# Designing a minibinder for a gliding motility protein domain

How does a small helical protein grip a surface that is part oily and part polar? The target here, the gliding motility-associated C-terminal domain-containing protein from Paenimyroides tangerinum, displays aromatic rings on its strands, next to loops bearing charged and hydrogen-bonding groups. A binder has to cover the rings while compensating for any water it strips from their polar neighbors.

Target sequence: MQVFGKDFCKIQKGISPNGDGLNEYFDLVSFGGVDLKIFNRYGSVVYEKSNYKNEWNGQSKTGKQLPSGTYFYQIQTNIGEQFTGYIQLTY

Starting binder, 88 residues: MRFSGMSAREFVRFAKEVLREKFRKRYRRVARGKGDDDDDFNPEDMAEFFRITMNTIEQMANSGLLEEAFEFFHVIAQALDEDEDEDD

In silico complex, binder last:
Amino acid sequence: MQVFGKDFCKIQKGISPNGDGLNEYFDLVSFGGVDLKIFNRYGSVVYEKSNYKNEWNGQSKTGKQLPSGTYFYQIQTNIGEQFTGYIQLTY
Amino acid sequence: MRFSGMSAREFVRFAKEVLREKFRKRYRRVARGKGDDDDDFNPEDMAEFFRITMNTIEQMANSGLLEEAFEFFHVIAQALDEDEDEDD
Repeated sequence: MQVFGKDFCKIQKGISPNGDGLNEYFDLVSFGGVDLKIFNRYGSVVYEKSNYKNEWNGQSKTGKQLPSGTYFYQIQTNIGEQFTGYIQLTY
Repeated sequence: MRFSGMSAREFVRFAKEVLREKFRKRYRRVARGKGDDDDDFNPEDMAEFFRITMNTIEQMANSGLLEEAFEFFHVIAQALDEDEDEDD
């Protein structure tokens, strides 16, 4: 995966939504408008958002708190770029 | 070792083979254990997840990002193994 521009290199490797105001949300503001999909380690989509609003702090599609662990994201930008990675969710 | 005498093409082939086996074992286990309909197993989602992980490893390796490809491979392989402790 080639790195173009500074914003691509700034994807978090973990979030800790424990209420301390730090690292609470999966922050993709620098990407502009993106579609986000989060998979668990079983390969199921646990969160999906078109035009993601930088609000994911470990909730499932139904609003339940997801268990701590490794999750995998797919980001798709409005120009068709796709970024895939992992993120650690810890409380 | 970053590459340790293994070309990017050889690494991609190795990684895909390892992950294909782990995904196959995961798929069988999840499909047998289907229960409630909430957030339950969806084979299309698992197939998509498998495809994007393979493509990502290949894309990273082919772009000269082999260290990143290895790290991603390690993370995904480890995550797929986490449920194996009980049956191995």

Every structure and outcome below is a computer prediction, and none comes from an experiment. Each variant makes substitutions in the incumbent, the best binder so far, and is compared with it. Residues belong to the binder unless marked as the target's.

## 1. Phe49 and Glu82

Problem: What happens on changing Phe49 to Tyr in helix 2 and Glu82 to Lys in helix 3?

Solution: The variant underperforms badly in silico, with no reliable binding geometry, so the starting design stays. There, Phe49 rests against target Phe39, Gly43 and Phe72, and Glu82 forms a salt bridge with target Arg41. Burying a hydroxyl could be costly, as could placing lysine beside arginine.

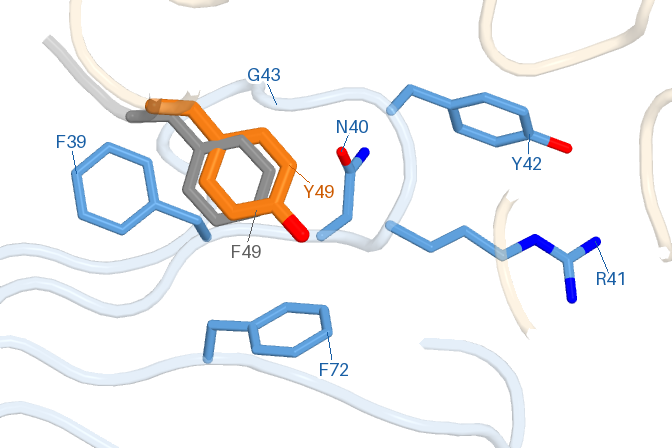
Phe49 to Tyr, with the old side chain gray, the new one orange, and target residues including Phe39, Gly43 and Phe72 blue. Each close-up shows one of several predicted models, with close polar atoms joined by dashes; the text follows the consensus of the predictions, so the two can differ.

## 2. Thr56 and Ala79

Problem: How do two added rings fare, Thr56 to Tyr in helix 2 and Ala79 to Phe in helix 3?

Solution: They underperform by a wide margin, leaving the binder's placement uncertain. In the incumbent, Thr56 hydrogen-bonds to target Thr84 and Ala79 sits against target Phe72. Either spot may lack room for a ring.

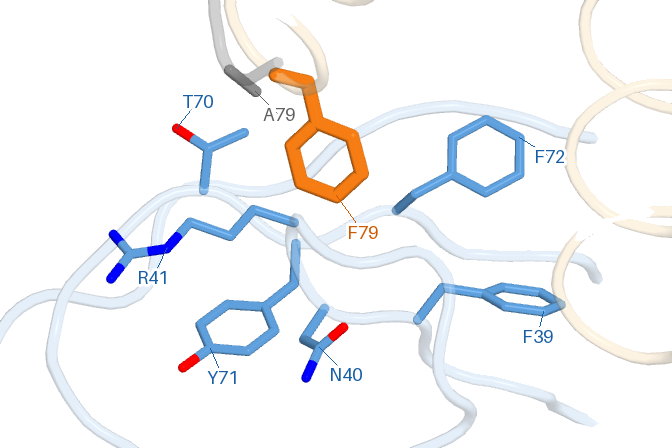
Ala79 to Phe near target Thr70, Tyr71 and Phe72.

## 3. Asp45 and Ile76

Problem: What follows from Asp45 to Phe in helix 2 and Ile76 to Val in helix 3?

Solution: This pair underperforms in silico. Asp45 leans on target Val45, whereas the new ring only grazes target Gly43, Ser44 and Val45. Val76 keeps isoleucine's contact with target Phe72, but Phe49 loses target Phe39, suggesting a looser aromatic cluster.

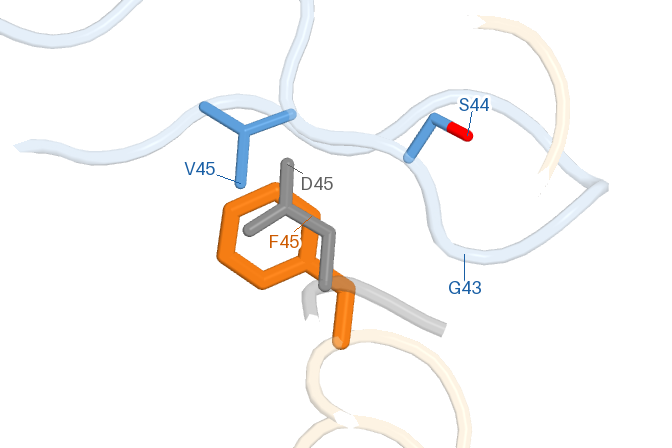
Asp45 to Phe beside target Gly43, Ser44 and Val45.

## 4. Phe49 and Phe72

Problem: What about Phe49 to Val, with the binder's own Phe72 to Tyr in helix 3?

Solution: The variant underperforms heavily, and no dependable complex emerges. Valine probably cannot span target Phe39 and Phe72 as the ring does. Binder Phe72 normally lies over target Thr84 and Gly85, where an added hydroxyl might also interfere.

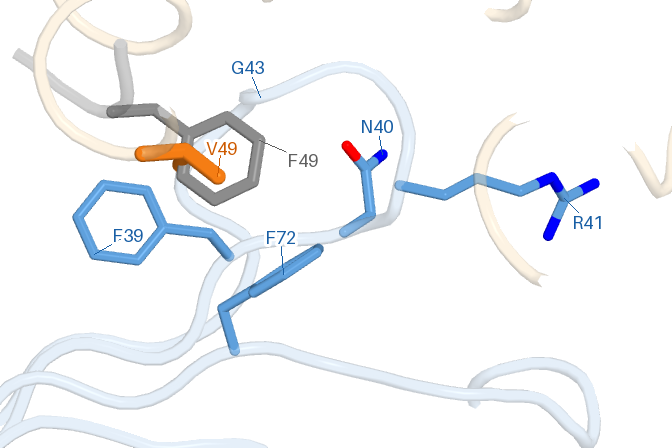
Phe49 to Val among target Phe39, Gly43 and Phe72.

## 5. Asp39, Ser63 and Glu71

Problem: What is the effect of Asp39 to Val in the loop before helix 2, Ser63 to Asn in helix 2 and Glu71 to Asn in helix 3?

Solution: The result is roughly a tie, and the incumbent stays. Val39 meets target Ser44 and Asn63 brushes target Phe4, where their predecessors have no steady partners. Asn71 gives up glutamate's hydrogen bond to target Tyr86, so gains and losses may cancel.

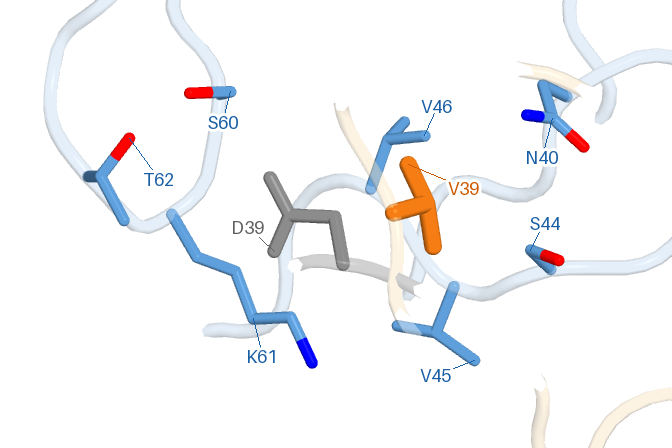
Asp39 to Val near target Asn40, Ser44 and Val46.

## 6. Phe41 and Phe72

Problem: How does the design respond to Phe41 to Tyr in that loop and Phe72 to Trp?

Solution: It underperforms in silico. Position 41 moves from skimming target Ser44 to resting on target Tyr42. Trp72 keeps target Gly85 but trades target Thr84 for Tyr86. Both rings find partners, so the contacts leave the decline unexplained.

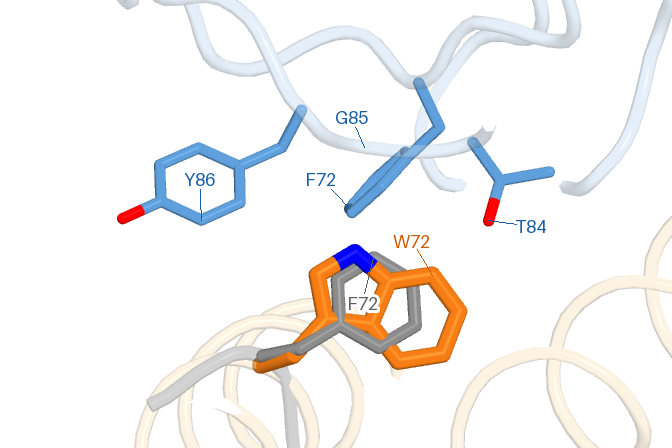
Binder Phe72 to Trp beside target Thr84, Gly85 and Tyr86.

## 7. Phe49 and Leu65

Problem: What comes of Phe49 to Ile, with Leu65 to Tyr in the loop after helix 2?

Solution: The variant falls far short of the incumbent and cannot be placed with confidence. Leu65 has no stable target contact to lose, so suspicion falls on position 49. Isoleucine is hydrophobic, but its branched shape may fit the target's rings poorly.

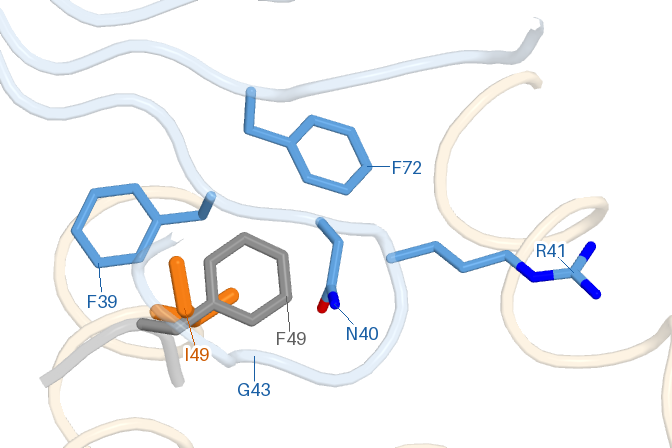
Phe49 to Ile facing target Phe39, Gly43 and Phe72.

## 8. Phe49, Gln59 and Leu65

Problem: Where does combining Phe49 to Tyr, Gln59 to Val in helix 2 and Leu65 to Tyr lead?

Solution: It greatly underperforms, again without a trustworthy complex. Of the three original residues, only Phe49 steadily touches the target, which suggests that even one extra hydroxyl is unwelcome there.

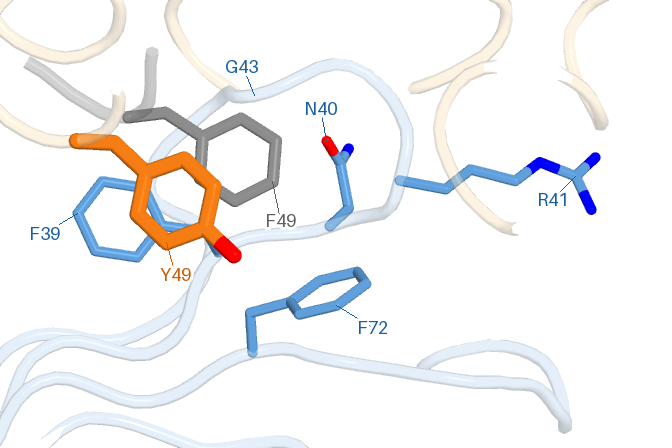
Phe49 to Tyr with target Phe39, Gly43 and Phe72.

## 9. Ser63 and Asp83

Problem: What does trimming Ser63 to Ala and, in helix 3, Asp83 to Ala do?

Solution: The variant runs about level with the incumbent and is not kept. Position 63 stays unengaged. Asp83's salt bridge to target Arg41 and hydrogen bond to target Tyr42 give way to alanine nestling against both. Glu86 picks up a salt bridge to that arginine, perhaps compensating.

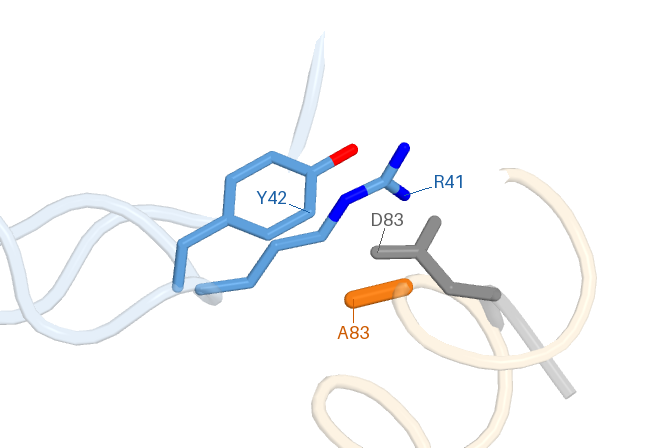
Asp83 to Ala beside target Arg41 and Tyr42.

## 10. Phe49 and Asp83

Problem: How does Phe49 to Ile fare alongside Asp83 to Glu?

Solution: It underperforms severely in silico, with no reliable arrangement to inspect. Glutamate retains the charge that pairs with target Arg41, making the missing ring the likelier cause, though the longer acid could contribute.

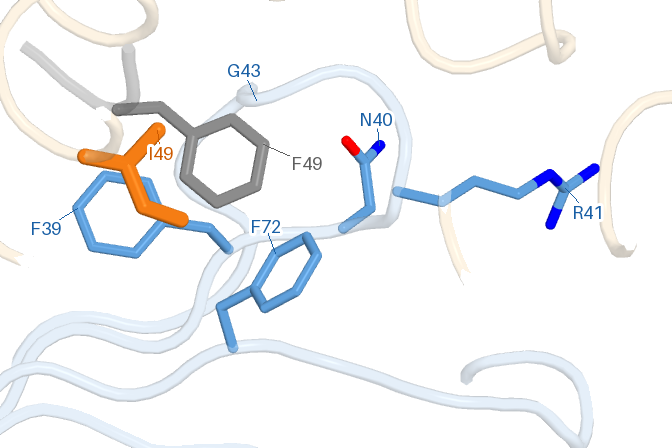
Phe49 to Ile near target Phe39, Arg41 and Phe72.

## 11. Asp39, Ile76 and Asp83

Problem: What results from Asp39 to Glu, Ile76 to Thr and Asp83 to Ala?

Solution: The variant outperforms in silico, and all three substitutions enter the new incumbent. Glu39 just reaches target Asn40 and Ser44, Thr76 keeps the contact with target Phe72, and Ala83 again lies against target Arg41 and Tyr42.

Elsewhere, Met60 gains target Phe8, and binder Phe72 replaces Val75 against target Phe72. The smaller threonine may let the helices settle differently, but no substitution can be credited alone.

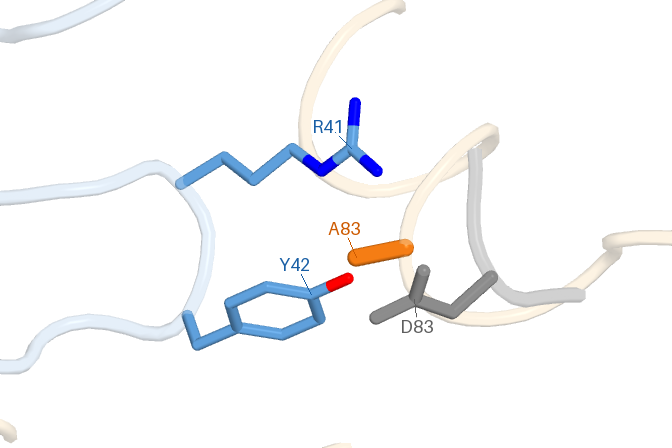
Asp83 to Ala next to target Arg41 and Tyr42.

## 12. Glu39, Phe49 and Ala79

Problem: What happens with Glu39 to Lys, Phe49 to Ala and Ala79 to Asn?

Solution: This set underperforms by a large margin, and its docking is unresolved. Glu39 has little contact to lose. Alanine, however, removes the ring against target Phe39 and Phe72, and asparagine puts a polar amide where Ala79 meets the latter. Both plausibly spoil nonpolar packing.

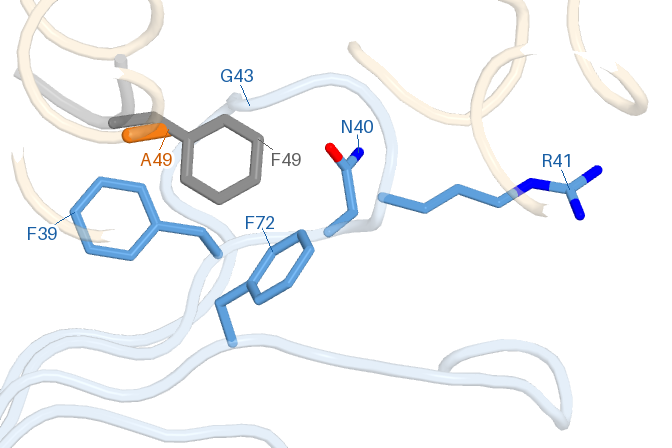
Phe49 to Ala opposite target Phe39, Gly43 and Phe72.

## 13. Glu39, Ser63 and Glu68

Problem: How do greasier side chains fare, with Glu39 to Tyr, Ser63 to Leu and, in helix 3, Glu68 to Ile?

Solution: They roughly match the incumbent, which stays. Glancing contacts become fuller ones, with Tyr39 against target Ser44 and Val46 and Leu63 against target Phe4. Position 68 remains without a steady partner. Extra packing at these edges seems to add little.

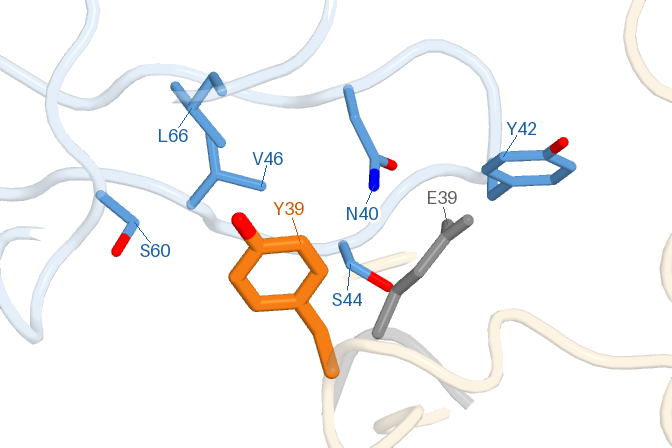
Glu39 to Tyr near target Asn40, Ser44 and Val46.

## 14. Thr56, Gln59 and Val75

Problem: What follows from Thr56 to Lys, Gln59 to Leu and, in helix 3, Val75 to Leu?

Solution: The variant underperforms sharply in silico. Lys56 stays on target Thr84 and adds a hydrogen bond to its backbone, while Leu75 keeps target Tyr86. But Leu59 loses the contact Gln59 now makes with target Phe4, Met60 leaves target Phe8, and Glu71 no longer lies against target Tyr86. Longer side chains may be nudging the helices away.

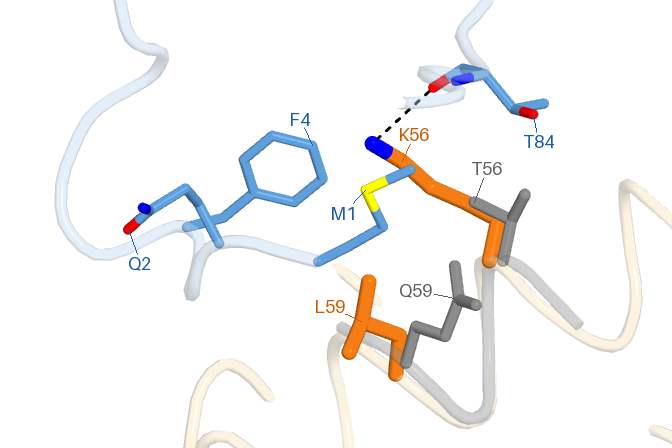
Thr56 to Lys and Gln59 to Leu with target Gln2, Phe4 and Thr84.

## 15. Asp40 and Asp45

Problem: What does lengthening two acids do, Asp40 to Glu in the loop and Asp45 to Glu?

Solution: Performance is essentially unchanged, and neither is kept. Position 40 still only skims target Ser44. Glu45 remains against target Val45 and adds a hydrogen bond to its backbone, a gain perhaps offset by the cost of ordering a more flexible chain.

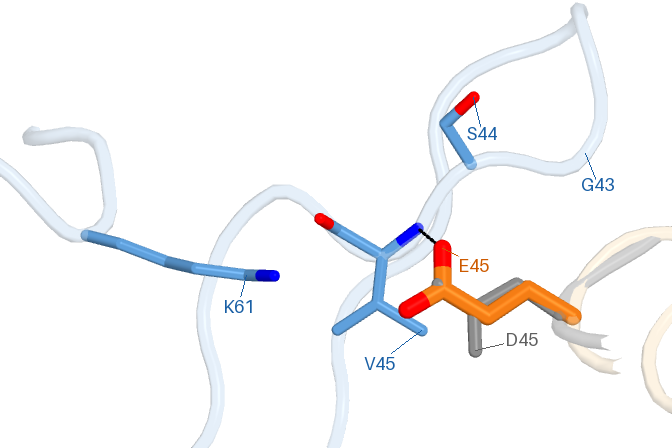
Asp45 to Glu beside target Ser44, Val45 and Lys61.

## 16. Gly35 and Asp36

Problem: What about Gly35 to Val and Asp36 to Pro, earlier in the same loop?

Solution: The pair outperforms in silico and joins the incumbent. Neither original residue steadily engages the target, nor does Val35, but Pro36 settles against target Tyr42, a typical pairing of proline with an aromatic ring.

Nearby, Asp38 gains hydrogen bonds to target Asn40 and Ser44, and the Phe41 backbone also bonds to that serine. Both substitutions restrict backbone motion, so together they may hold the loop in a shape that suits the target.

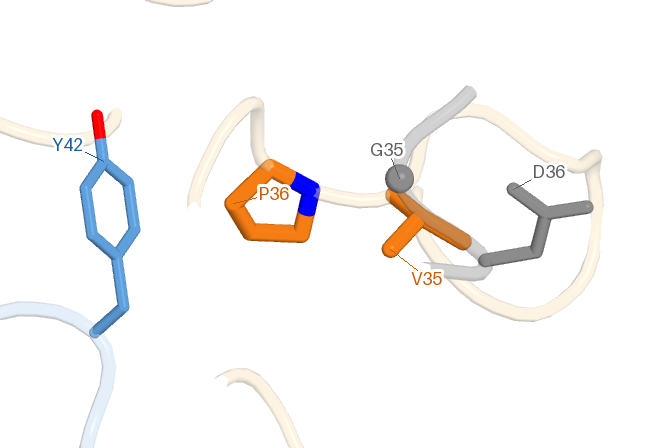
Gly35 to Val and Asp36 to Pro near target Tyr42, with the old binder overlaid on the new pose.

## 17. Phe41 and Asp45

Problem: How does the design respond to Phe41 to Ala and Asp45 to Glu?

Solution: It underperforms. Ala41 loses Phe41's contact with target Tyr42 and its backbone bond to target Ser44, and Asp38's hydrogen bonds vanish. New links from Glu45 to target Val45, the Asp40 backbone to target Ser44 and Glu82 to target Arg41 do not make up the difference. Since Glu45 appears harmless in variant 15, the lost ring is the likelier cause.

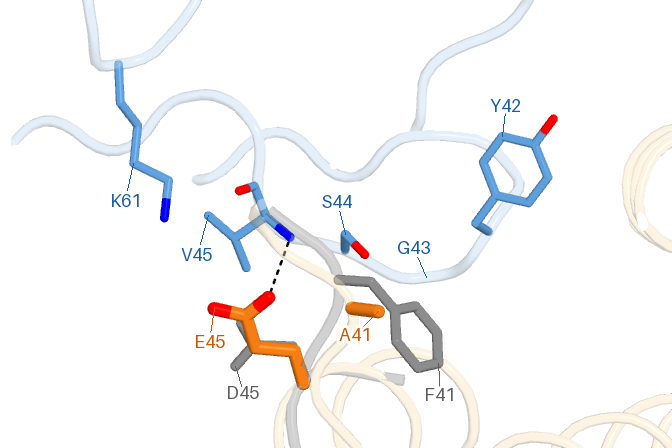
Phe41 to Ala and Asp45 to Glu along target Tyr42, Ser44 and Val45.

## 18. Arg26, Glu39 and Ala83

Problem: What comes of Arg26 to Lys in helix 1, Glu39 to Leu and Ala83 to Asn?

Solution: The variant underperforms in silico. Lys26 preserves arginine's contact with target Tyr42, and position 39 shifts its faint touch from target Thr62 to target Asn40 and Ser44. Asn83 merely brushes target Arg41, giving up alanine's packing. Although Leu65 gains target Phe8 and Glu82 pairs with target Arg41, the hydrogen bonds from Asp38 and Phe41 disappear, which may matter more.

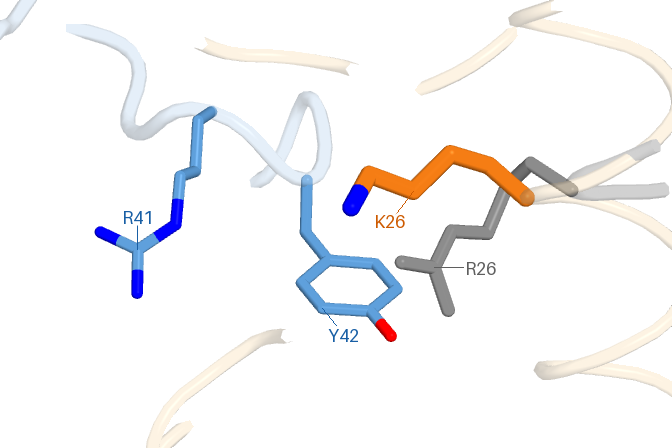
Arg26 to Lys beside target Arg41 and Tyr42.

## What this target wants

The best design is variant 16, which far outperforms the start in silico and has a confidently predicted interface. It carries Gly35 to Val, Asp36 to Pro, Asp39 to Glu, Ile76 to Thr and Asp83 to Ala.

Final binder: MRFSGMSAREFVRFAKEVLREKFRKRYRRVARGKVPDDEDFNPEDMAEFFRITMNTIEQMANSGLLEEAFEFFHVTAQALDEAEDEDD

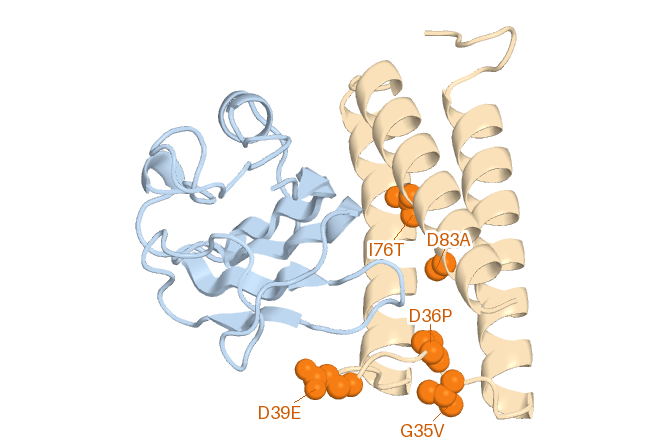
The final complex, with the target pale blue, the binder pale orange and side chains that differ from the start as orange spheres.

The predictions favor phenylalanine at position 49, against target Phe39, Gly43 and Phe72. Every variant replacing it fares far worse, although each carries other substitutions too. Around it, they favor compact side chains on the target's strands (Ile52, Thr56, Val75, Thr76 and Ala79) and phenylalanine at binder position 72. Met60 covers target Phe8, while Glu48, Glu71 and Glu86 pair with target Lys37, Lys13 and Arg41, respectively.

Along the target's loop, the predictions favor a binder loop that appears conformationally restrained. Pro36 and Phe41 join Arg26 and a small Ala83 around target Tyr42, and Asp38 hydrogen-bonds to target Asn40 and Ser44. Positions 39 and 63 seem tolerant of varied side chains.

They disfavor combinations that replace Phe49, enlarge positions 56, 72 or 79, or disrupt the loop's hydrogen bonds. An added contact at the rim offers little predicted benefit, especially when established ones are lost in exchange.